A tyrosine flanked by arginines marked the helical site addressed on the putative DNA-binding transcriptional regulator AlpA from Streptosporangiaceae. Its partner was an 82-residue minibinder, two helices joined by a long acidic loop. All structures and binding changes described here were computed rather than measured.

Target sequence: MAADDRLMLMPEIAEYTRRPESTLRYLRHRGGPDAPPLWKQGRRLVAWQSEIDTWLDRLRAADRRASG

Starting binder: SSAAAIAKLKEELLASLEKNFDKKYKKAMKAYRAENGGAAAEEEEDEDGADDDDIDDDNYPPSIKKLFKRFGKQWDLIMSLQ

A model of the two together, with the target as the first chain:
């Protein structure tokens, strides 16, 4: 089993990150360094929980450095 | 302090912007799916509600692309407040 990780679907990702699905899709569409780590499994956008955690950490670090 | 007040204002404005954008996005996407005979036309519940992901950067309808452009401009404007 994928012991330390969980594959999340878009509704779960939105709930987990506390961001609307629309915002997540926008960031993916816009691209760049702040894009969430979404990828297609068949017809569905998914992400590994560990990759979402890394993405959130990256955003927090960038916010503290750039906003300062 | 004014820096803290500005940061709080930005947070409140972004939350409002995201909420309004999410509402408009869902409405536009629902209309697109109904028009194009996608999964929503099947009247199957929940299981397919999250699965309209054949749409990507090259496939977003013009109405969604306009919403994305407008949202991005509003987002950038808010983040530029001093």
């Amino acid at each position: 089993m994928a012991a330390d990780d969980r594959l999340m679907l878009m509704p779960e990702i939105a709930e987990y990150t506390r961001r609307p699905e629309s915002t997540l899709r926008y960031l993916r569409h816009r691209g760049g360094p702040d894009a969430p780590p979404l990828w297609k499994q068949g017809r569905r956008l998914v992400a590994w929980q560990s990759e979402i955690d890394t993405w959130l950490d990256r955003l927090r670090a960038a916010d503290r450095r750039a906003s300062g | 302090s004014s820096a803290a007040a500005i940061a709080k204002l930005k947070e409140e404005l972004l939350a409002s912007l995201e909420k309004n954008f999410d509402k408009k996005y869902k409405k536009a996407m629902k209309a697109y799916r109904a028009e194009n005979g996608g999964a929503a036309a099947e009247e199957e519940e929940d299981e397919d509600g999250a699965d309209d992901d054949d749409i990507d950067d090259d496939n977003y309808p013009p109405s969604i692309k306009k919403l994305f452009k407008r949202f991005g401009k509003q987002w950038d404007l808010i983040m530029s407040l001093q």

In the starting complex, that tyrosine, target Y26, lay against binder F21, F68 and F71. Each design was made from the template, meaning the best sequence found up to that point.

## Design 1: E18M

By the model's reckoning, the E18M variant was a stronger binder than the starting sequence. In the binder's first helix, E18 had formed a salt bridge with target R19 and rested on P20 and T23. Methionine gave up the bridge but kept the other contacts, suggesting that a flexible nonpolar chain better suited the proline ring and threonine methyl group. This design became the template.

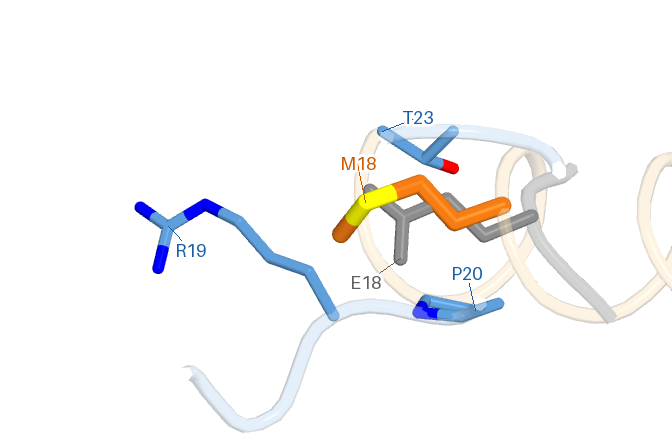
E18M beside target R19, P20 and T23, with the old side chain gray, the new one orange and target residues blue. Each close-up shows one of several predicted models, with close polar atoms joined by dashes; the discussion ignores those that don't recur across predictions.

## Design 2: I55L

Predicted affinity after I55L was essentially unchanged. Binder loop residue I55 had made a backbone hydrogen bond to target K40, whereas leucine only grazed target R25. Salt bridges from binder D52 and D57 to target R25 and R28 also disappeared, so these loop contacts seemed dispensable at this stage. The mutation was not kept.

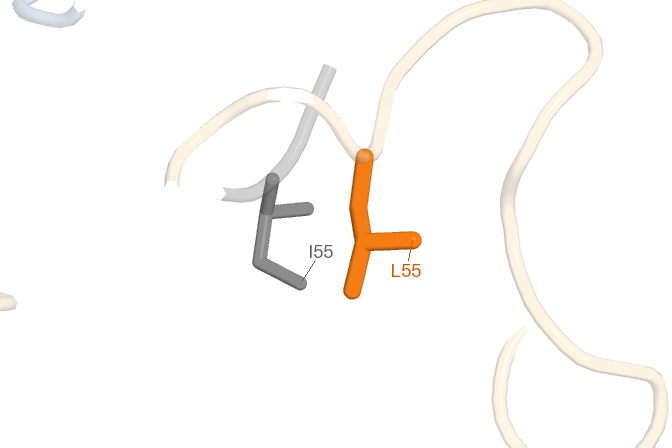
I55L, with no target residue near enough to be drawn.

## Design 3: D53E and G72K

The sequence containing D53E and G72K was predicted to bind about as tightly as the template. Binder loop position 53 lost its contact with target R43, while lysine in the second helix settled against target Y26, which glycine had scarcely reached. The effects may have cancelled, or both may have been small. Neither mutation was retained.

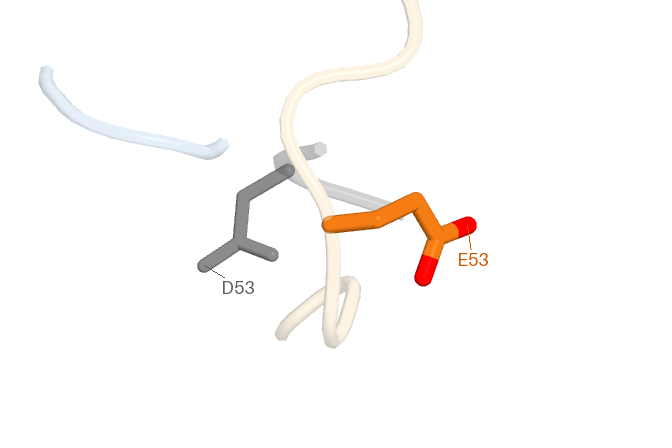
D53E, with the old binder laid onto the new pose and no target residue close enough to show.

## Design 4: I55W

The model rated the I55W variant about as good a binder as the template. Like leucine, tryptophan lost the backbone hydrogen bond to target K40 and merely brushed R25, and binder D52 again lost its bridge to that arginine. The large ring apparently found little surface to cover, and I55 stayed.

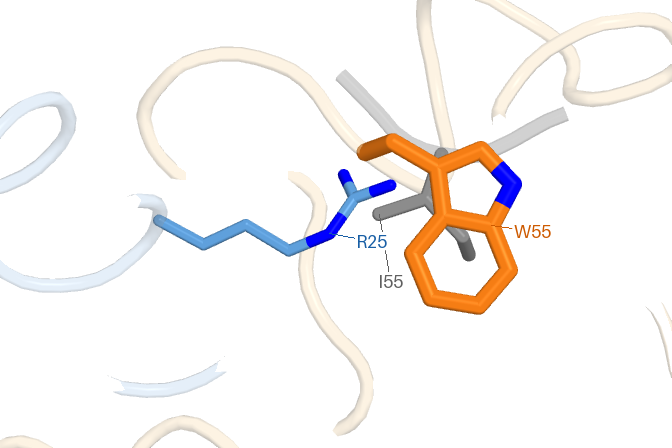
I55W beside target R25.

## Design 5: D52I

Computed affinity after D52I remained about the same. Binder loop residue D52 had paired with target R25 but also lay near the like charge of target E21. Isoleucine leaned on target R43 instead, and binder D53 took over the bridge to R25. Neighbouring acids could plausibly stand in for one another. The template was left as it was.

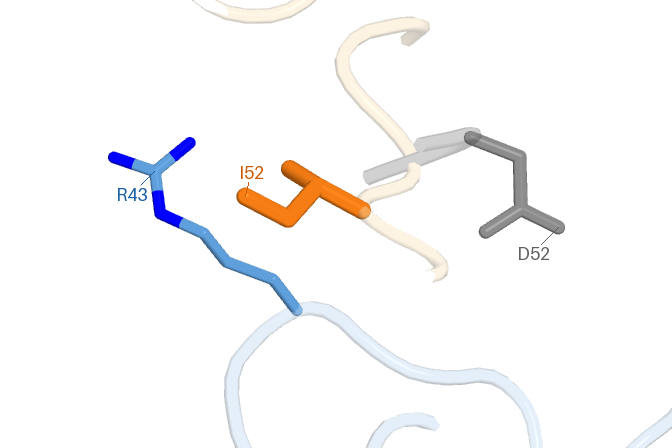
D52I beside target R43, with the old binder laid onto the new pose.

## Design 6: D54S and F71W

The sequence containing D54S and F71W was predicted to bind far more loosely. Binder loop position 54 had no lasting target contact in either the template or the variant. In the second helix, F71 had rested on target Y26, and tryptophan extended to T23 as well. Crowding by the larger ring was one possible cause, but could not be separated from the loss of loop charge. Both mutations were dropped.

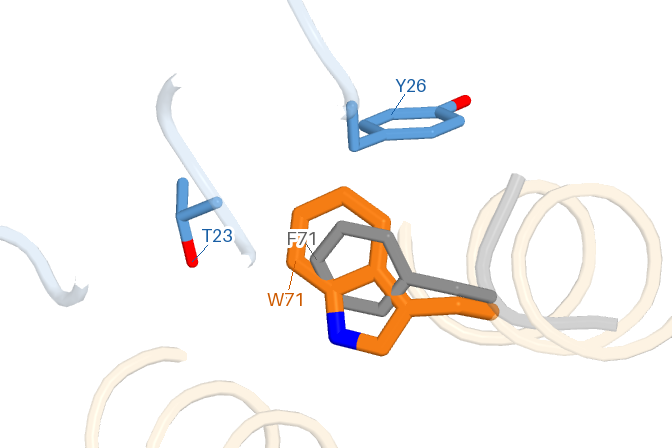
F71W beside target T23 and Y26.

## Design 7: A3H and Y60F

The variant with A3H and Y60F was modelled as roughly the template's equal. Near the binder's amino terminus, H3 gained only a glancing contact with target S67. In the loop, Y60 had skimmed target R25 and H29; phenylalanine sat more fully on that histidine, which also gained a backbone hydrogen bond from binder D57. The added contacts brought no evident benefit, and the pair was not adopted.

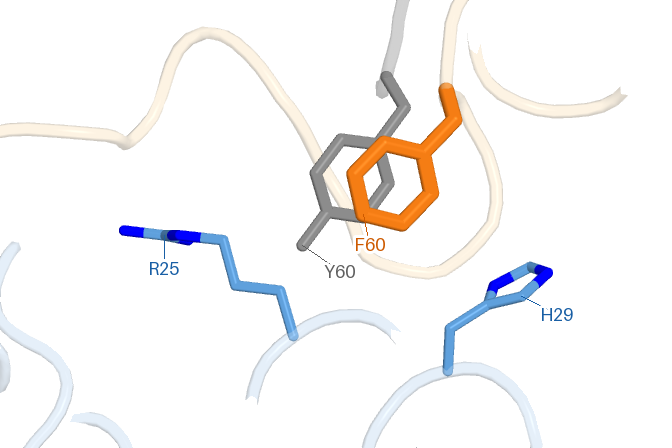
Y60F beside target R25 and H29.

## Design 8: A7S and D52N

After A7S and D52N, expected affinity was largely unaltered. Position 7 in the binder's first helix grazed target S67 with either side chain. Neutralizing binder D52 removed both its attraction to target R25 and its repulsion from E21, leaving a faint contact with R43. Binder D51 then approached target E21, perhaps restoring the repulsion. The template still carried only E18M.

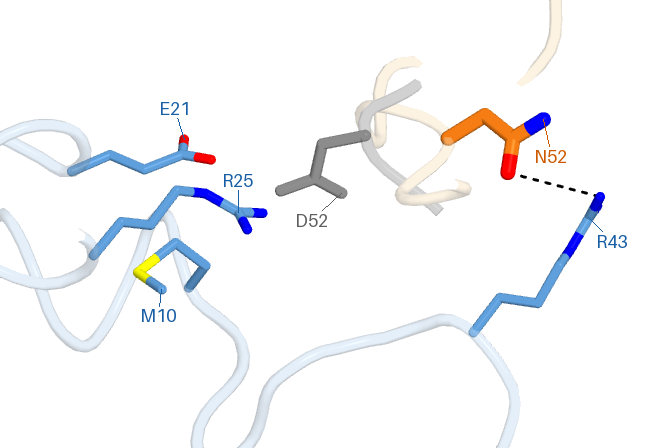
D52N among target M10, E21, R25 and R43.

## Design 9: K27R and M29H

The sequence containing K27R and M29H bound more tightly in the prediction. Neither position, both in the binder's first helix, touched the target steadily before or after, so direct contacts did not explain the gain. The loop did rearrange: binder D57 traded its salt bridge with target R28 for one with R25, displacing binder D52 as that arginine's partner, and added a backbone hydrogen bond to target R28 and packing against L45. An indirect effect was plausible, though attributable to neither mutation alone. Both joined E18M in the new template.

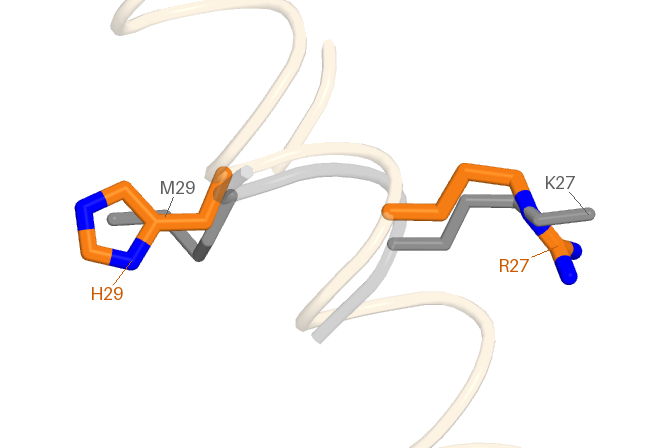
K27R and M29H, with no target residue within drawing range.

## Design 10: D53E and F68V

By the model's estimate, the variant with D53E and F68V was a much weaker binder. In the binder's second helix, F68 had spanned target R25, Y26 and H29, but valine reached only Y26. Binder position 53 stayed against target R43, while binder D57 shifted its bonds and left target L45. Because D53E had been tolerated in design 3, loss of the broad aromatic face was the likelier cause, although F68V was not tested alone. The pair was discarded.

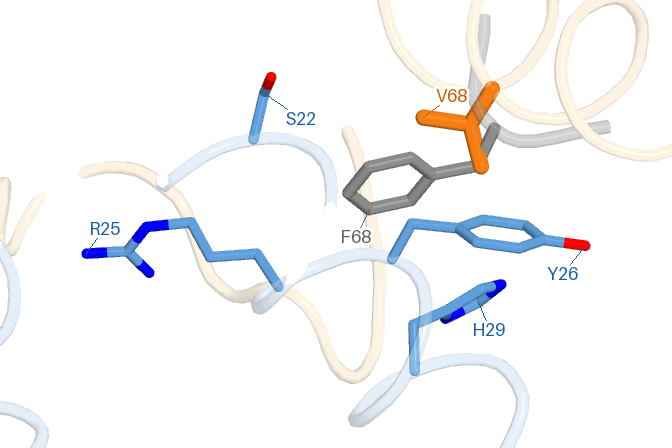
F68V beside target S22, R25, Y26 and H29.

## Design 11: D57F

Predicted affinity after D57F was sharply reduced. The binder's aspartate had tied the loop to target R25, R28 and L45. Phenylalanine lay instead on target R25, Y26 and H29, and the binder shifted its pose. Binder D56 and D58 lost their salt bridges, and new contacts, including a bridge from binder D52 to target K40, did not compensate. A carboxylate here apparently helped align the loop with the basic surface, and D57 was retained.

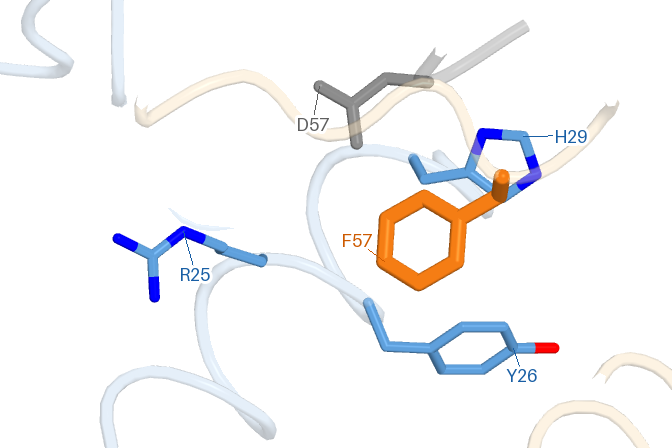
D57F beside target R25, Y26 and H29, with the old binder laid onto the new pose.

## Design 12: D56E

The sequence containing D56E was computed to bind more loosely. Binder D56 had formed a salt bridge with target K40, but glutamate found no stable partner. The adjacent D57 also lost its hold on target R25, R28 and L45. Since charge was conserved, side-chain length seemed to matter in this stretch of loop. The template kept D56.

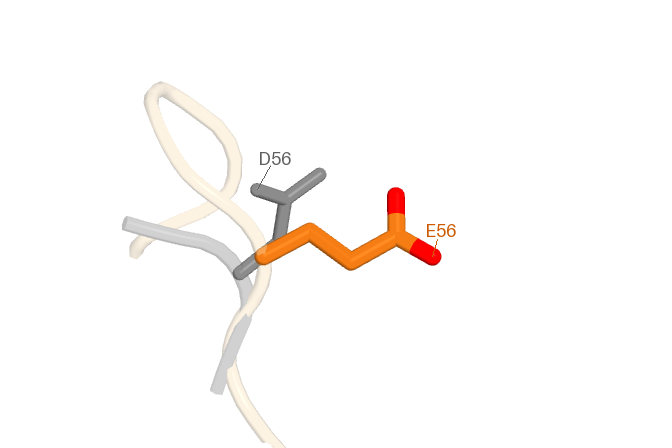
D56E, with the old binder laid onto the new pose and no target residue near enough to appear.

## Design 13: F21L and D58M

The model judged the variant with F21L and D58M a weaker binder than the template. Leucine preserved the contact of the binder's first helix with target S22. In the loop, methionine abandoned the salt bridges that D58 had made to target R28 and K40. Binder D56 and D57 lost their bridges to target K40 and R25, although D57 gained one to R28. The disturbed charge network offered a likely explanation, without excluding a role for F21L. Neither mutation was carried forward.

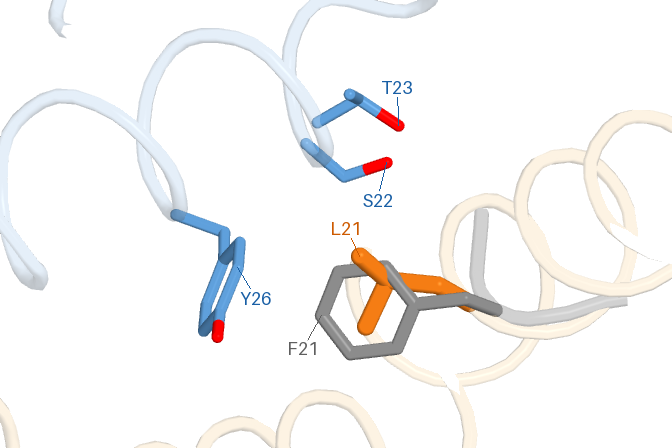
F21L beside target S22, T23 and Y26.

## Design 14: D22H and F71V

With D22H and F71V, modelled affinity fell. In the binder's first helix, histidine kept the aspartate's contact with target P20 and hydrogen bond to S22, and valine in the second still met target Y26. Elsewhere, binder M18 moved from target P20 to Y26, and binder D57 and D58 lost bonds to target R28. Either the lost charge or the smaller side chain could have unsettled the fit. The template stood.

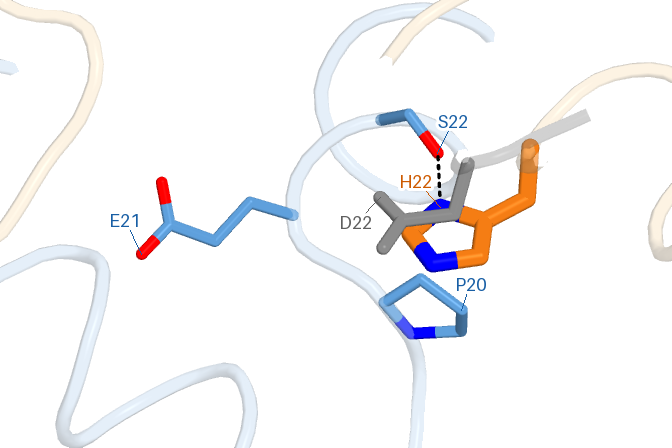
D22H beside target P20, E21 and S22.

## Design 15: Y25F and F71L

The sequence containing Y25F and F71L was expected to bind with much the same tightness. Binder position 25, in the first helix, kept target S22 and added R25, while L71 stayed on target Y26. Binder F21 and W75 also closed on that tyrosine, perhaps offsetting the missing ring and lost contacts with target P20, T23 and H29. These mutations were not taken up.

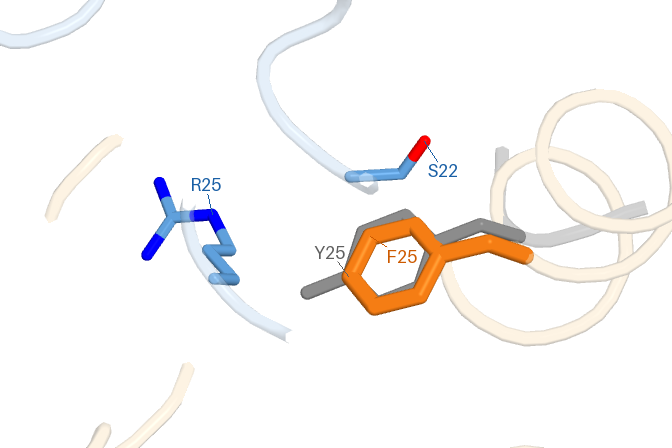
Y25F beside target S22 and R25.

## Design 16: M18Y

In the model, the M18Y variant was a far weaker binder. Tyrosine touched target P20 and T23 just as methionine had, while binder W75 lost target T23 and binder F21 gained target Y26. These modest changes did not readily explain so large a drop. Taken with design 1, the result suggested that this spot accommodated a pliable nonpolar chain better than a charge or a bulky ring. M18 remained.

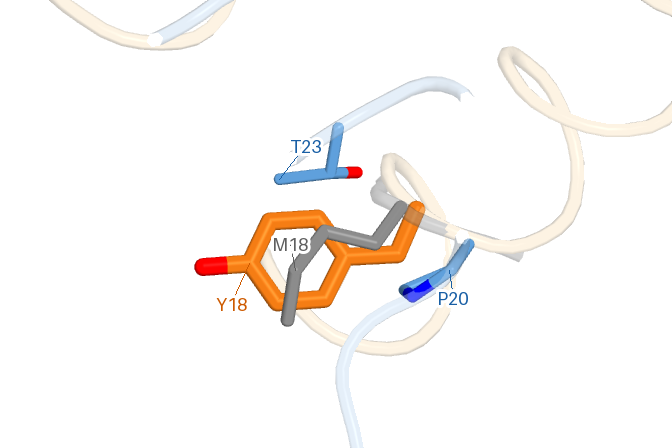
M18Y beside target P20 and T23.

## The resulting interface

The best sequence was design 9, carrying E18M, K27R and M29H. It was predicted to bind far better than the starting binder, with a confidently modelled interface.

Final binder: SSAAAIAKLKEELLASLMKNFDKKYKRAHKAYRAENGGAAAEEEEDEDGADDDDIDDDNYPPSIKKLFKRFGKQWDLIMSLQ

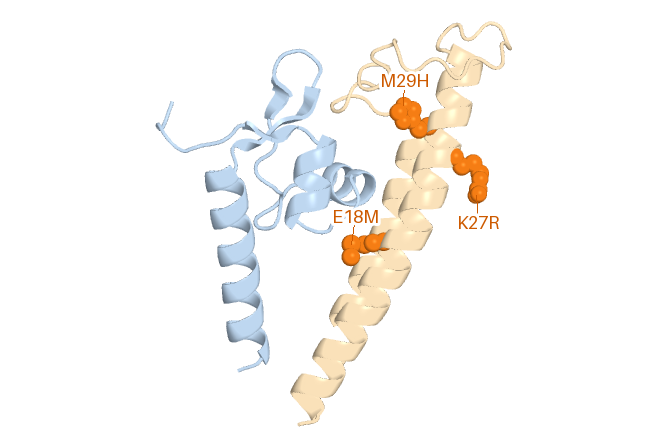
The whole final complex, with the target pale blue, the binder pale orange and the side chains from E18M, K27R and M29H as orange spheres.

The predictions favored a binder that covered the target's helix with nonpolar side chains and met the surrounding basic residues with acids. On the first helix, this meant methionine at 18 against target P20 and T23, with binder F21, D22 and Y25 gathered around target S22. On the second, F68 spanned target R25, Y26 and H29, F71 adjoined target Y26, W75 covered target T23 and L27, and D76 paired with target R30. In the loop, they favored aspartates at 56, 57 and 58, facing target R25, R28 and K40. Binder R27 and H29 were preferred as a pair despite making no steady contact, whereas binder positions 52, 53 and 55 were permissive.

The predictions disfavored tyrosine at binder position 18, a longer acid at 56 and an aromatic ring at 57. On the less certain evidence of paired mutations, they also argued against removing the charge at 58, shrinking F68, or placing tryptophan or valine at 71, where the mid-sized leucine was tolerated.